The target, an AraC/XylS-type helix-turn-helix domain protein from an Acidobacteriota bacterium: MLWSSRPINTKAFDYYPSLRKVREHFEISYAEPLSLAAAAAIASLEAKHFSKVFRKKVGIGFKEWMDVVRIGKAMDAIQAEYQSLSDIAFAVGFQDLRTFQRAFKEHAHMRPREYRREIMIHLDNPQVV

The starting design, a 63-residue minibinder: DKELEELIKEAESSGLYKGNIKRAIKYLKRKAEKKGKSAEEAKKEIIKFLKKWLKRIKEDAKQ

In silico complex, binder last:
């Protein structure tokens, strides 16, 4: 899998109704599988065209973007209340913990356990002695 | 603000998705409020968190 560090152009979803429909769908249904073909159908585009337009306008590939969305939802779950990382991975649409941990590290530059520790520590560290 | 705004811009330009940065900031603000911390105390904790996050991004780039 190729790494991507390019910024995501979120304004593309404002300018292109076809891409906006896909984002609106996936922001609700992020835990469910979504094939390239199904996403292209939502956009009312042919699959090859959808894939090219998505990458060109958004700045990353459609599958990578889905991981970005799911990682954001995982951050929400980590911040809400304690759940095992395995439960979080499945709740946000990953099929196994290892794949989730790899995607989380790729997009957040921290492991999920590390992110949880860091975000909890900053507000719960005692100012003692 | 300028330090917080600059850190947010740096994090985004370093590859973090802006929505994920906002998620962390919103959470830290809400938790600070529940703990009775002032707005200035909350801002200091957010800056500390973002600096640590940026440090990890930079260390990944060296690898």
């Amino acid at each position: 899998m190729l790494w991507s560090s390019r910024p995501i152009n979120t304004k593309a979803f404002d300018y292109y109704p076809s891409l906006r429909k896909v984002r609106e769908h996936f922001e609700i249904s992020y835990a469910e599988p979504l094939s390239l073909a199904a996403a292209a159908a939502i956009a009312s585009l042919e699959a090859k065209h959808f894939s090219k337009v998505f990458r060109k306008k958004v700045g990353i590939g459609f599958k990578e973007w889905m991981d970005v969305v799911r990682i954001g939802k995982a951050m929400d779950a980590i911040q809400a209340e304690y759940q095992s990382l395995s439960d979080i991975a499945f709740a946000v649409g990953f099929q196994d913990l290892r794949t989730f941990q790899r995607a989380f590290k790729e997009h957040a530059h921290m492991r999920p356990r590390e992110y949880r520790r860091e975000i909890m520590i900053h507000l719960d560290n005692p100012q003692v002695v | 603000d300028k330090e917080l705004e600059e850190l947010i811009k740096e994090a985004e330009s370093s590859g973090l998705y802006k929505g994920n940065i906002k998620r962390a900031i919103k959470y830290l603000k809400r938790k600070a409020e529940k703990k009775g911390k002032s707005a200035e105390e909350a801002k200091k904790e957010i800056i500390k968190f973002l600096k640590k996050w940026l440090k990890r991004i930079k260390e990944d780039a060296k690898q």

The site ran across the target's helical stretches V68–Q79, K105–A108 and E114–I119 and the loops nearby. It mixed nonpolar side chains, such as M75 and M110, with acidic ones, such as D76 and E118. The binder met it mainly with its second and third helices.

Every structure and outcome here was computed, so effects on binding are a model's plausible guesses, with no measurement behind them. Each step was compared with the parent, the best design up to then.

## Step 1: Y17I and R56E

The binder's Y17 lay against target I8, T10 and V68, while its R56 touched target M110 and formed salt bridges with E114 and E118. The pair came out behind in the prediction. The model could not place the binder reliably. A glutamate facing two glutamates may have been repelled, though the lost ring could also have mattered.

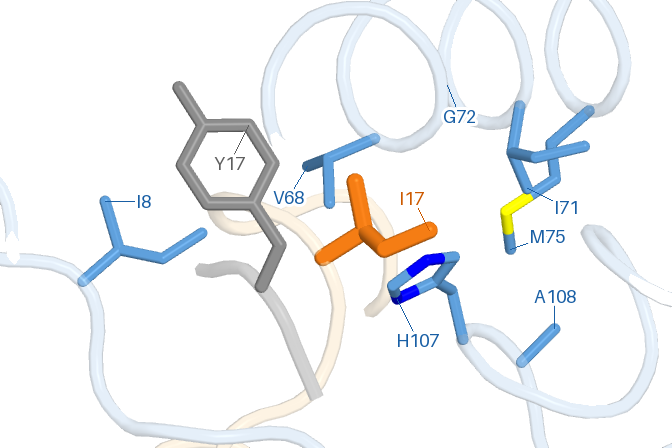
Y17I near target I8, V68 and H107, with the old side chain gray, the new one orange and target residues blue. In every panel, a dashed line is a polar contact in that particular model; the discussion ignores those that don't recur across predictions.

## Step 2: L16G and Y17F

Binder L16 rested on target A108, and Y17 on I8, T10 and V68. These swaps were predicted to be deleterious. Glycine only grazed target H109, and phenylalanine kept I8 and V68 but lost T10. A looser loop with less contact surface was a plausible cause.

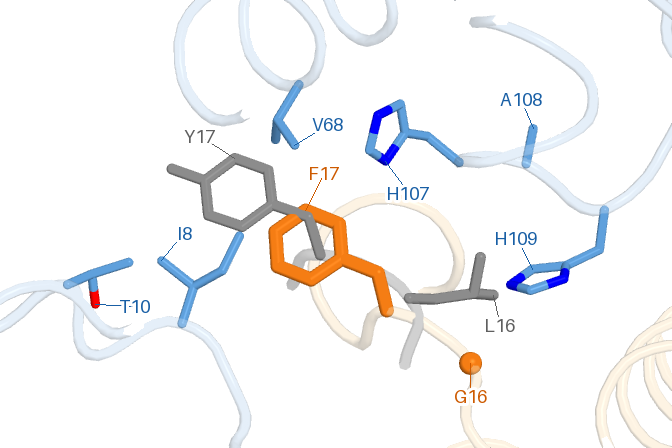
Y17F and L16G with target I8, T10, V68 and A108.

## Step 3: K48R and R56I

Binder K48 touched target H122, and R56 paired with E114 and E118. The variant fell far behind in the prediction, with no dependable binding arrangement. As in step 1, the positive charge at 56 was gone, suggesting that this acidic patch needed a partner.

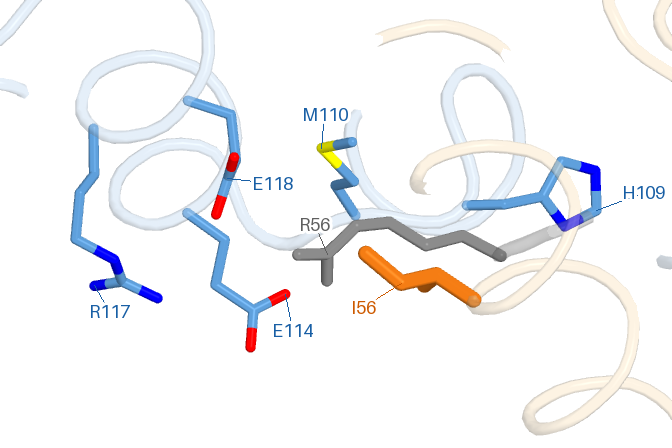
R56I with target M110, E114 and E118.

## Step 4: K37Y and K48R

The binder's loop residue K37 only skimmed target H122 and L123, while K48 leaned on H122. This pair came out ahead in the prediction and became the parent.

The binder settled into a different position. Y37 lay against target I121 and L123 and hydrogen-bonded to the L123 backbone. R48 gained a salt bridge with target E118 and hydrogen bonds to H122 and the backbones of E118 and M120. Together they probably secured this loop better. Tolerating K48R here also made R56I the likelier culprit in step 3.

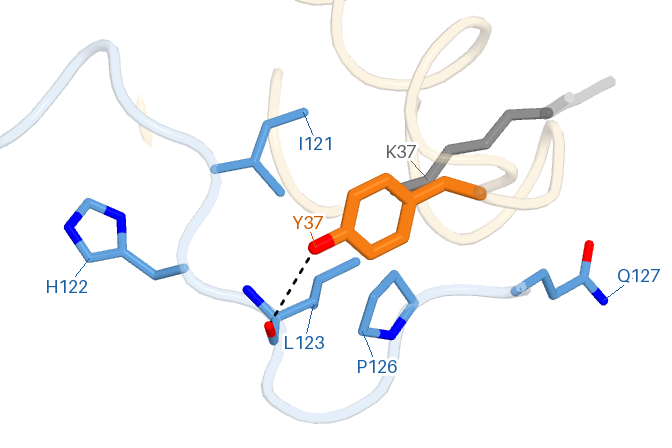
K37Y with target I121, H122 and L123.

## Step 5: N20Y

Binder N20, on the second helix, touched only target M75. Tyrosine was predicted to be strongly beneficial and was carried forward. It contacted target V68, I71, G72, M75 and H107 and hydrogen-bonded to the V68 backbone. With no side chain, G72 leaves a hollow on the target helix, which the ring probably filled.

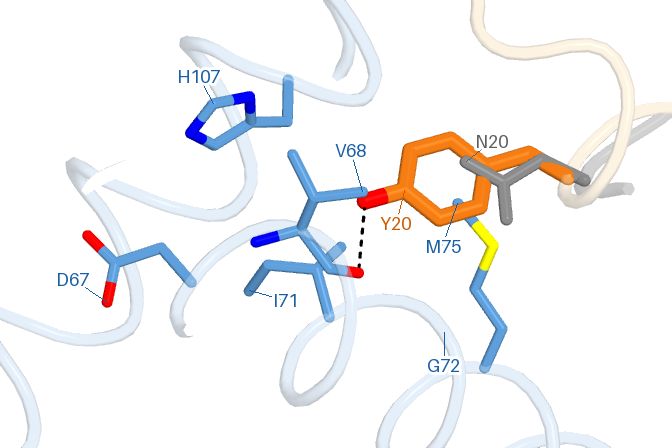
N20Y with target V68, I71, G72, M75 and H107.

## Step 6: Y20F and Y37L

Both binder tyrosines combined packing with a hydrogen bond to the target backbone, Y20 at V68 and Y37 at L123. Replacing them was predicted to be neutral, so the parent stayed. Both bonds disappeared, but F20 kept the same neighbors and L37 still met L123. Nonpolar contact seemed to matter more than either hydroxyl.

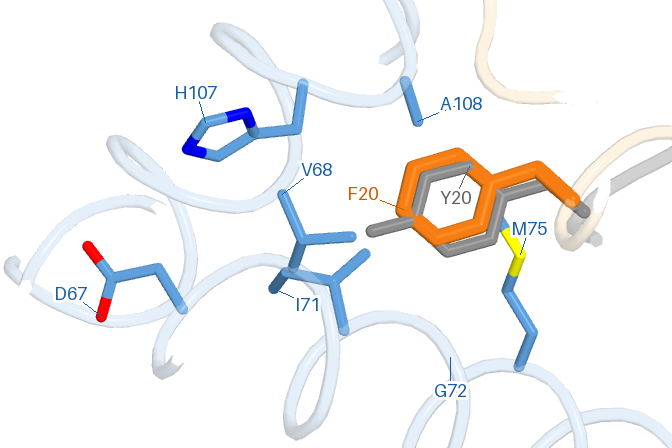
Y20F with target V68, I71, G72, M75 and H107.

## Step 7: R23A and A32G

Binder R23 formed a salt bridge with target D76 and a hydrogen bond to the G72 backbone, while A32 had no lasting target contact. The prediction put this variant behind. Alanine lost both interactions and merely brushed target Q79. That may explain the result, although glycine could also have weakened the binder's helix.

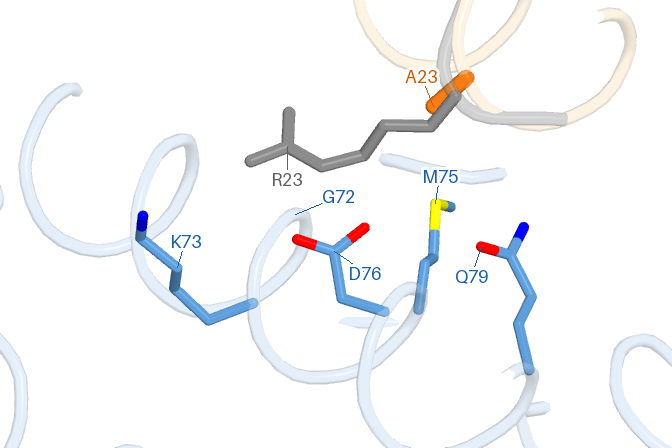
R23A with target G72, D76 and Q79.

## Step 8: G15A and I57L

Binder G15 sat in a loop, just within reach of target S5, and I57 rested on H109. The swaps were predicted to be deleterious. Alanine grazed target P7 and leucine kept H109, but binder W53 lost its hydrogen bond to the target's A108 backbone. The contacts offered no clear explanation.

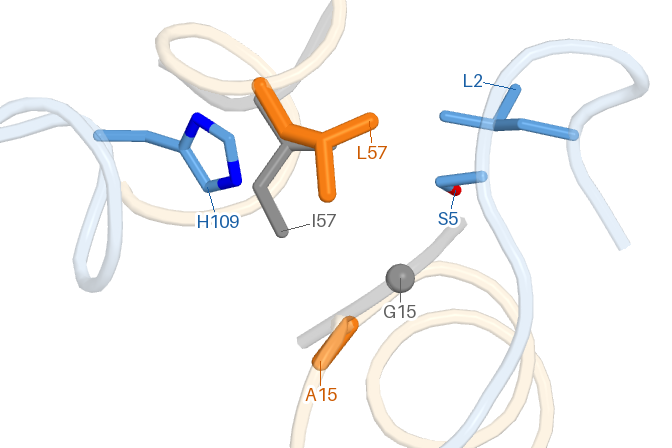
I57L and G15A with target L2, S5 and H109.

## Step 9: S14D and R48A

Binder S14 had no regular partner, and in this parent R48 simply leaned on target H122. The variant came out about level in the prediction and was not kept. Aspartate made faint contact with target S5 and H109, and alanine with H122. Arginine at 48 therefore looked dispensable in this setting.

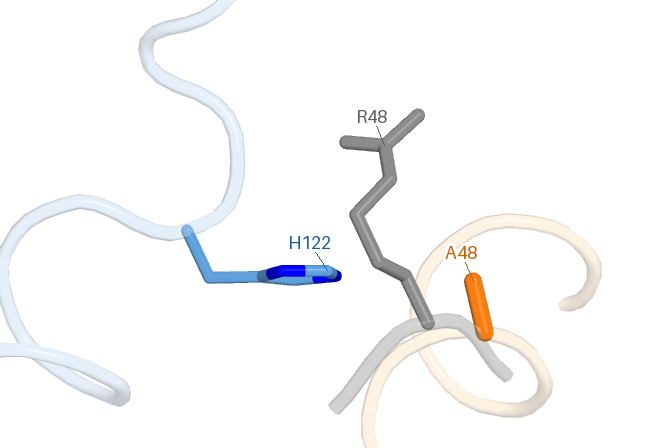
R48A with target H122.

## Step 10: Y20M and R23M

Binder Y20 filled the hollow by target G72, and R23 paired with D76. Two methionines were predicted to be strongly deleterious. M20 kept target I71, M75 and H107 but lost V68 and G72, while M23 touched D76 without a charge to offer. Losing the ring, the salt bridge or both probably accounted for the drop.

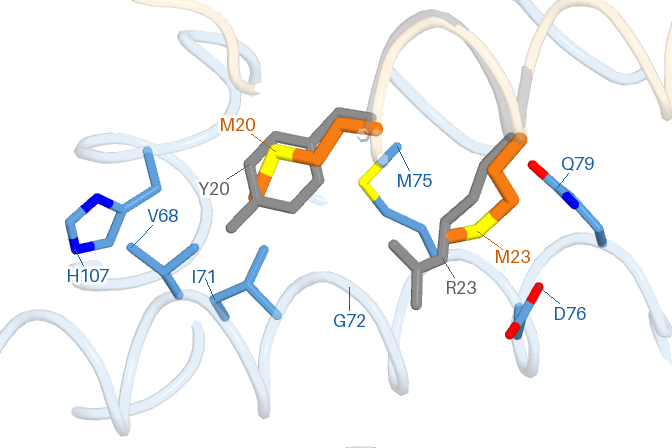
Y20M and R23M with target V68, G72, M75 and D76.

## Step 11: Y27F and I57A

Binder Y27 lay across target Q79 and I119, and I57 against H109. The pair came out ahead in the prediction, giving a new parent.

F27 kept the same partners, while A57 touched target W3 as well as H109. Binder E10 also reached W3, and the backbones of binder S14 and L16 hydrogen-bonded to target H109 and I8, respectively. Alanine may have made room for the target's N-terminal loop, though neither swap was tested alone.

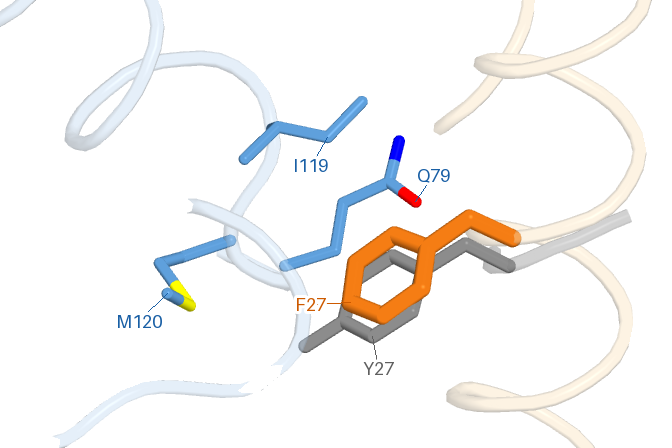
Y27F with target Q79, I119 and M120.

## Step 12: K31H

Binder K31 formed a salt bridge with target E81 and touched I121. Histidine was predicted to be deleterious. It contacted target L123 instead, and the binder's first helix lost its hold on target W3 and H109. Shorter and mostly uncharged, histidine was probably a poor partner for E81.

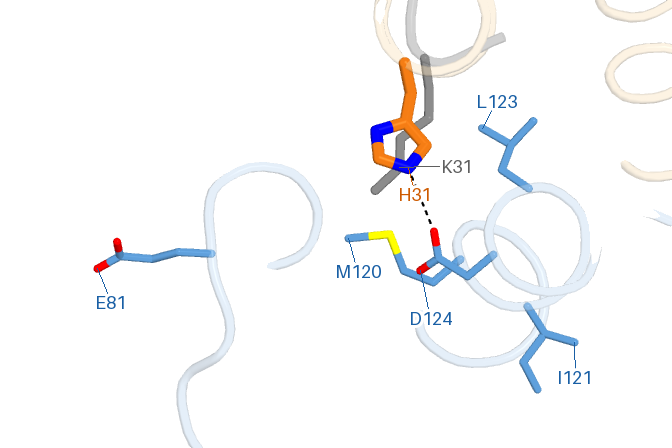
K31H with target E81, I121 and L123.

## Step 13: G36I

G36, in the loop between the binder's second and third helices, made no persistent target contact. Isoleucine came out far behind in the prediction. It found no partner either, and the binder moved, losing first-helix contacts with target W3 and H109. The turn may have needed backbone angles that suit glycine but strain a branched residue.

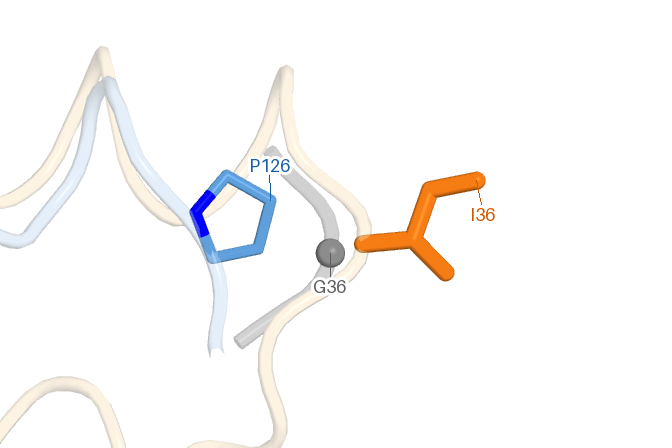
G36I with target P126.

## Step 14: F27Q

Binder F27 covered target Q79 and I119. The prediction placed glutamine behind the parent. It hydrogen-bonded to target Y115 and the M75 backbone but lost I119. Polar bonds apparently could not replace a ring against that nonpolar side chain.

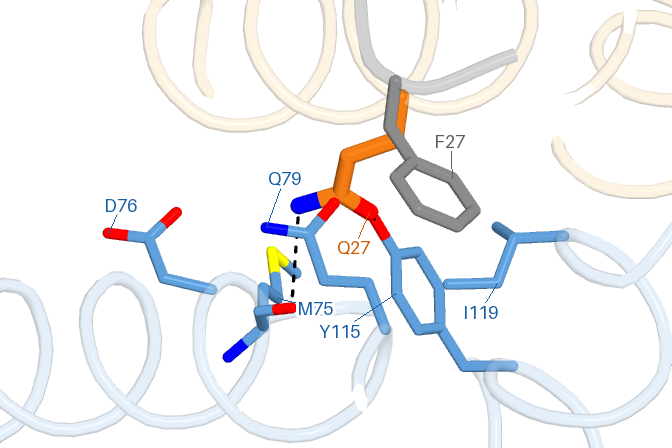
F27Q with target M75, Q79, Y115 and I119.

## Step 15: E12F

Binder E12, on the first helix, was at the fringe of target P7. This swap was predicted to be deleterious. Phenylalanine made no lasting target contact, and the backbone hydrogen bonds of binder S14 and L16 disappeared. The ring may have unsettled this end of the binder while offering nothing in return.

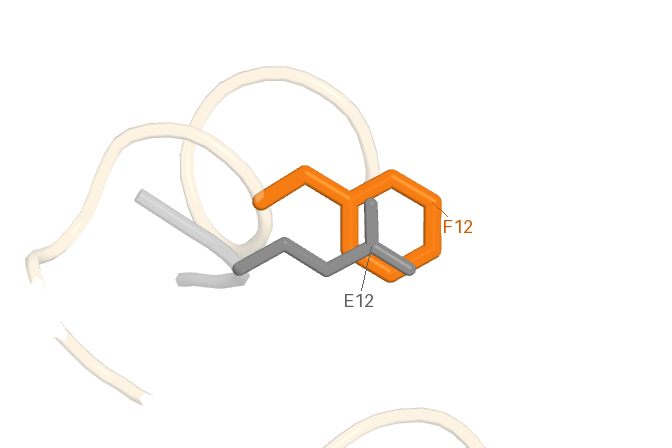
E12F, with no target residue close enough to draw.

## Step 16: A57I and D60S

Binder A57 touched target W3 and H109, while D60 formed a salt bridge with K105 and a hydrogen bond to H109. The variant came out behind in the prediction. Serine lost both interactions, and isoleucine no longer met W3, nor did binder E10 and S14. This fit the idea that a small residue at 57 admits W3, but the lost salt bridge could equally have been responsible.

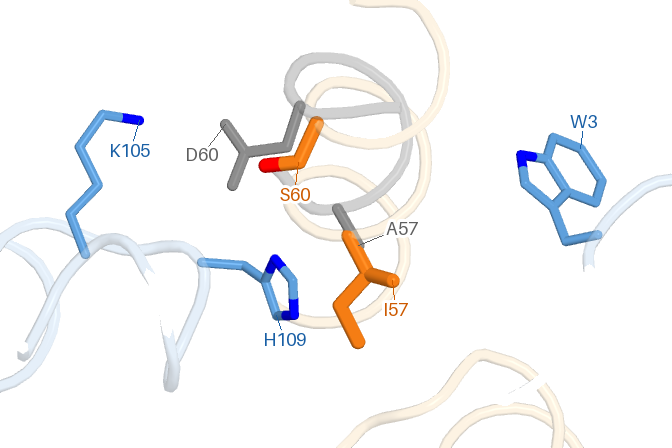
D60S and A57I with target W3, K105 and H109.

## Step 17: E10D and S14G

Binder E10 and S14 both touched target W3, and the S14 backbone hydrogen-bonded to H109. Shortening them was predicted to be deleterious. Both replacements only grazed W3, and binder L16 lost its backbone bond to target I8. Reduced reach, or a less stable helix, was the likely reason.

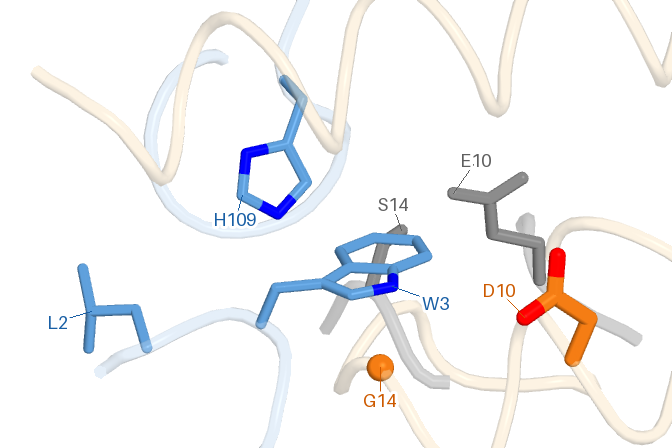
S14G and E10D with target L2, W3 and H109.

## Step 18: S13Y and R23M

Binder S13 lightly touched target W3, S5 and P7, while R23 bonded to D76 and the G72 backbone. These swaps landed far behind in the prediction. Tyrosine only skimmed S5, methionine kept packing but lost both polar bonds, and first-helix contacts with W3 vanished. Every variant lacking R23 had scored poorly, suggesting its bonds mattered, though each carried a second swap.

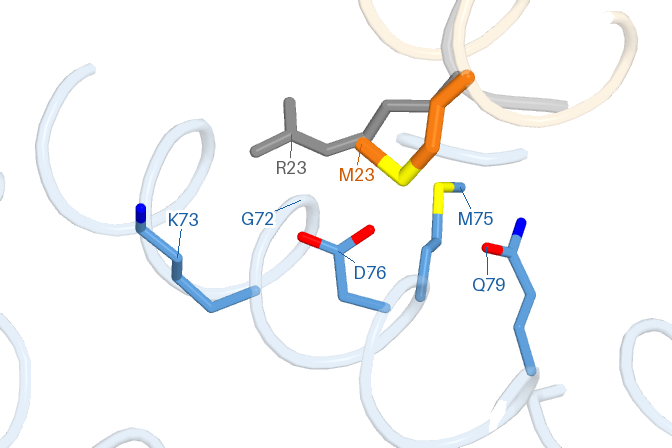
R23M with target G72, M75 and D76.

## The final design

The best design came from step 11 and carried N20Y, Y27F, K37Y, K48R and I57A. It came out far ahead of the start in the prediction, with a confidently modelled interface.

Its sequence: DKELEELIKEAESSGLYKGYIKRAIKFLKRKAEKKGYSAEEAKKEIIRFLKKWLKRAKEDAKQ

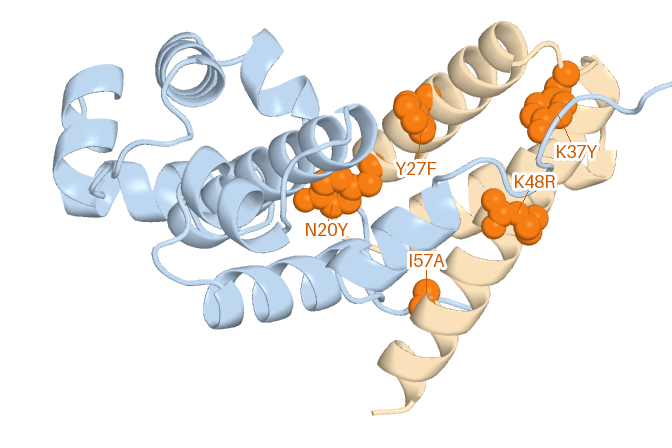
The final complex, with the target pale blue, the binder pale orange and side chains that differ from the start as orange spheres.

## What the target wants

Most clearly, the predictions favored an aromatic ring at binder position 20, in the hollow formed by target V68, I71, G72, M75 and H107. They also favored a ring at 27 against target I119, and accepted tyrosine or leucine at 37 against L123. Binder Y17, F49 and W53 supplied further packing, although the last two were never varied.

Around that core, the predictions favored complementary charges: binder R23 for target D76, K31 for E81, R56 for E114, and D60 for K105. Only K31 was tested alone. Alanine at binder 57, with E10 and S14 retained, appeared to suit target W3.

The predictions argued against removing those charges, putting glutamine at 27, replacing the loop glycine at 36 with a bulky residue, or adding rings at 12 and 13, where they found little target surface to cover.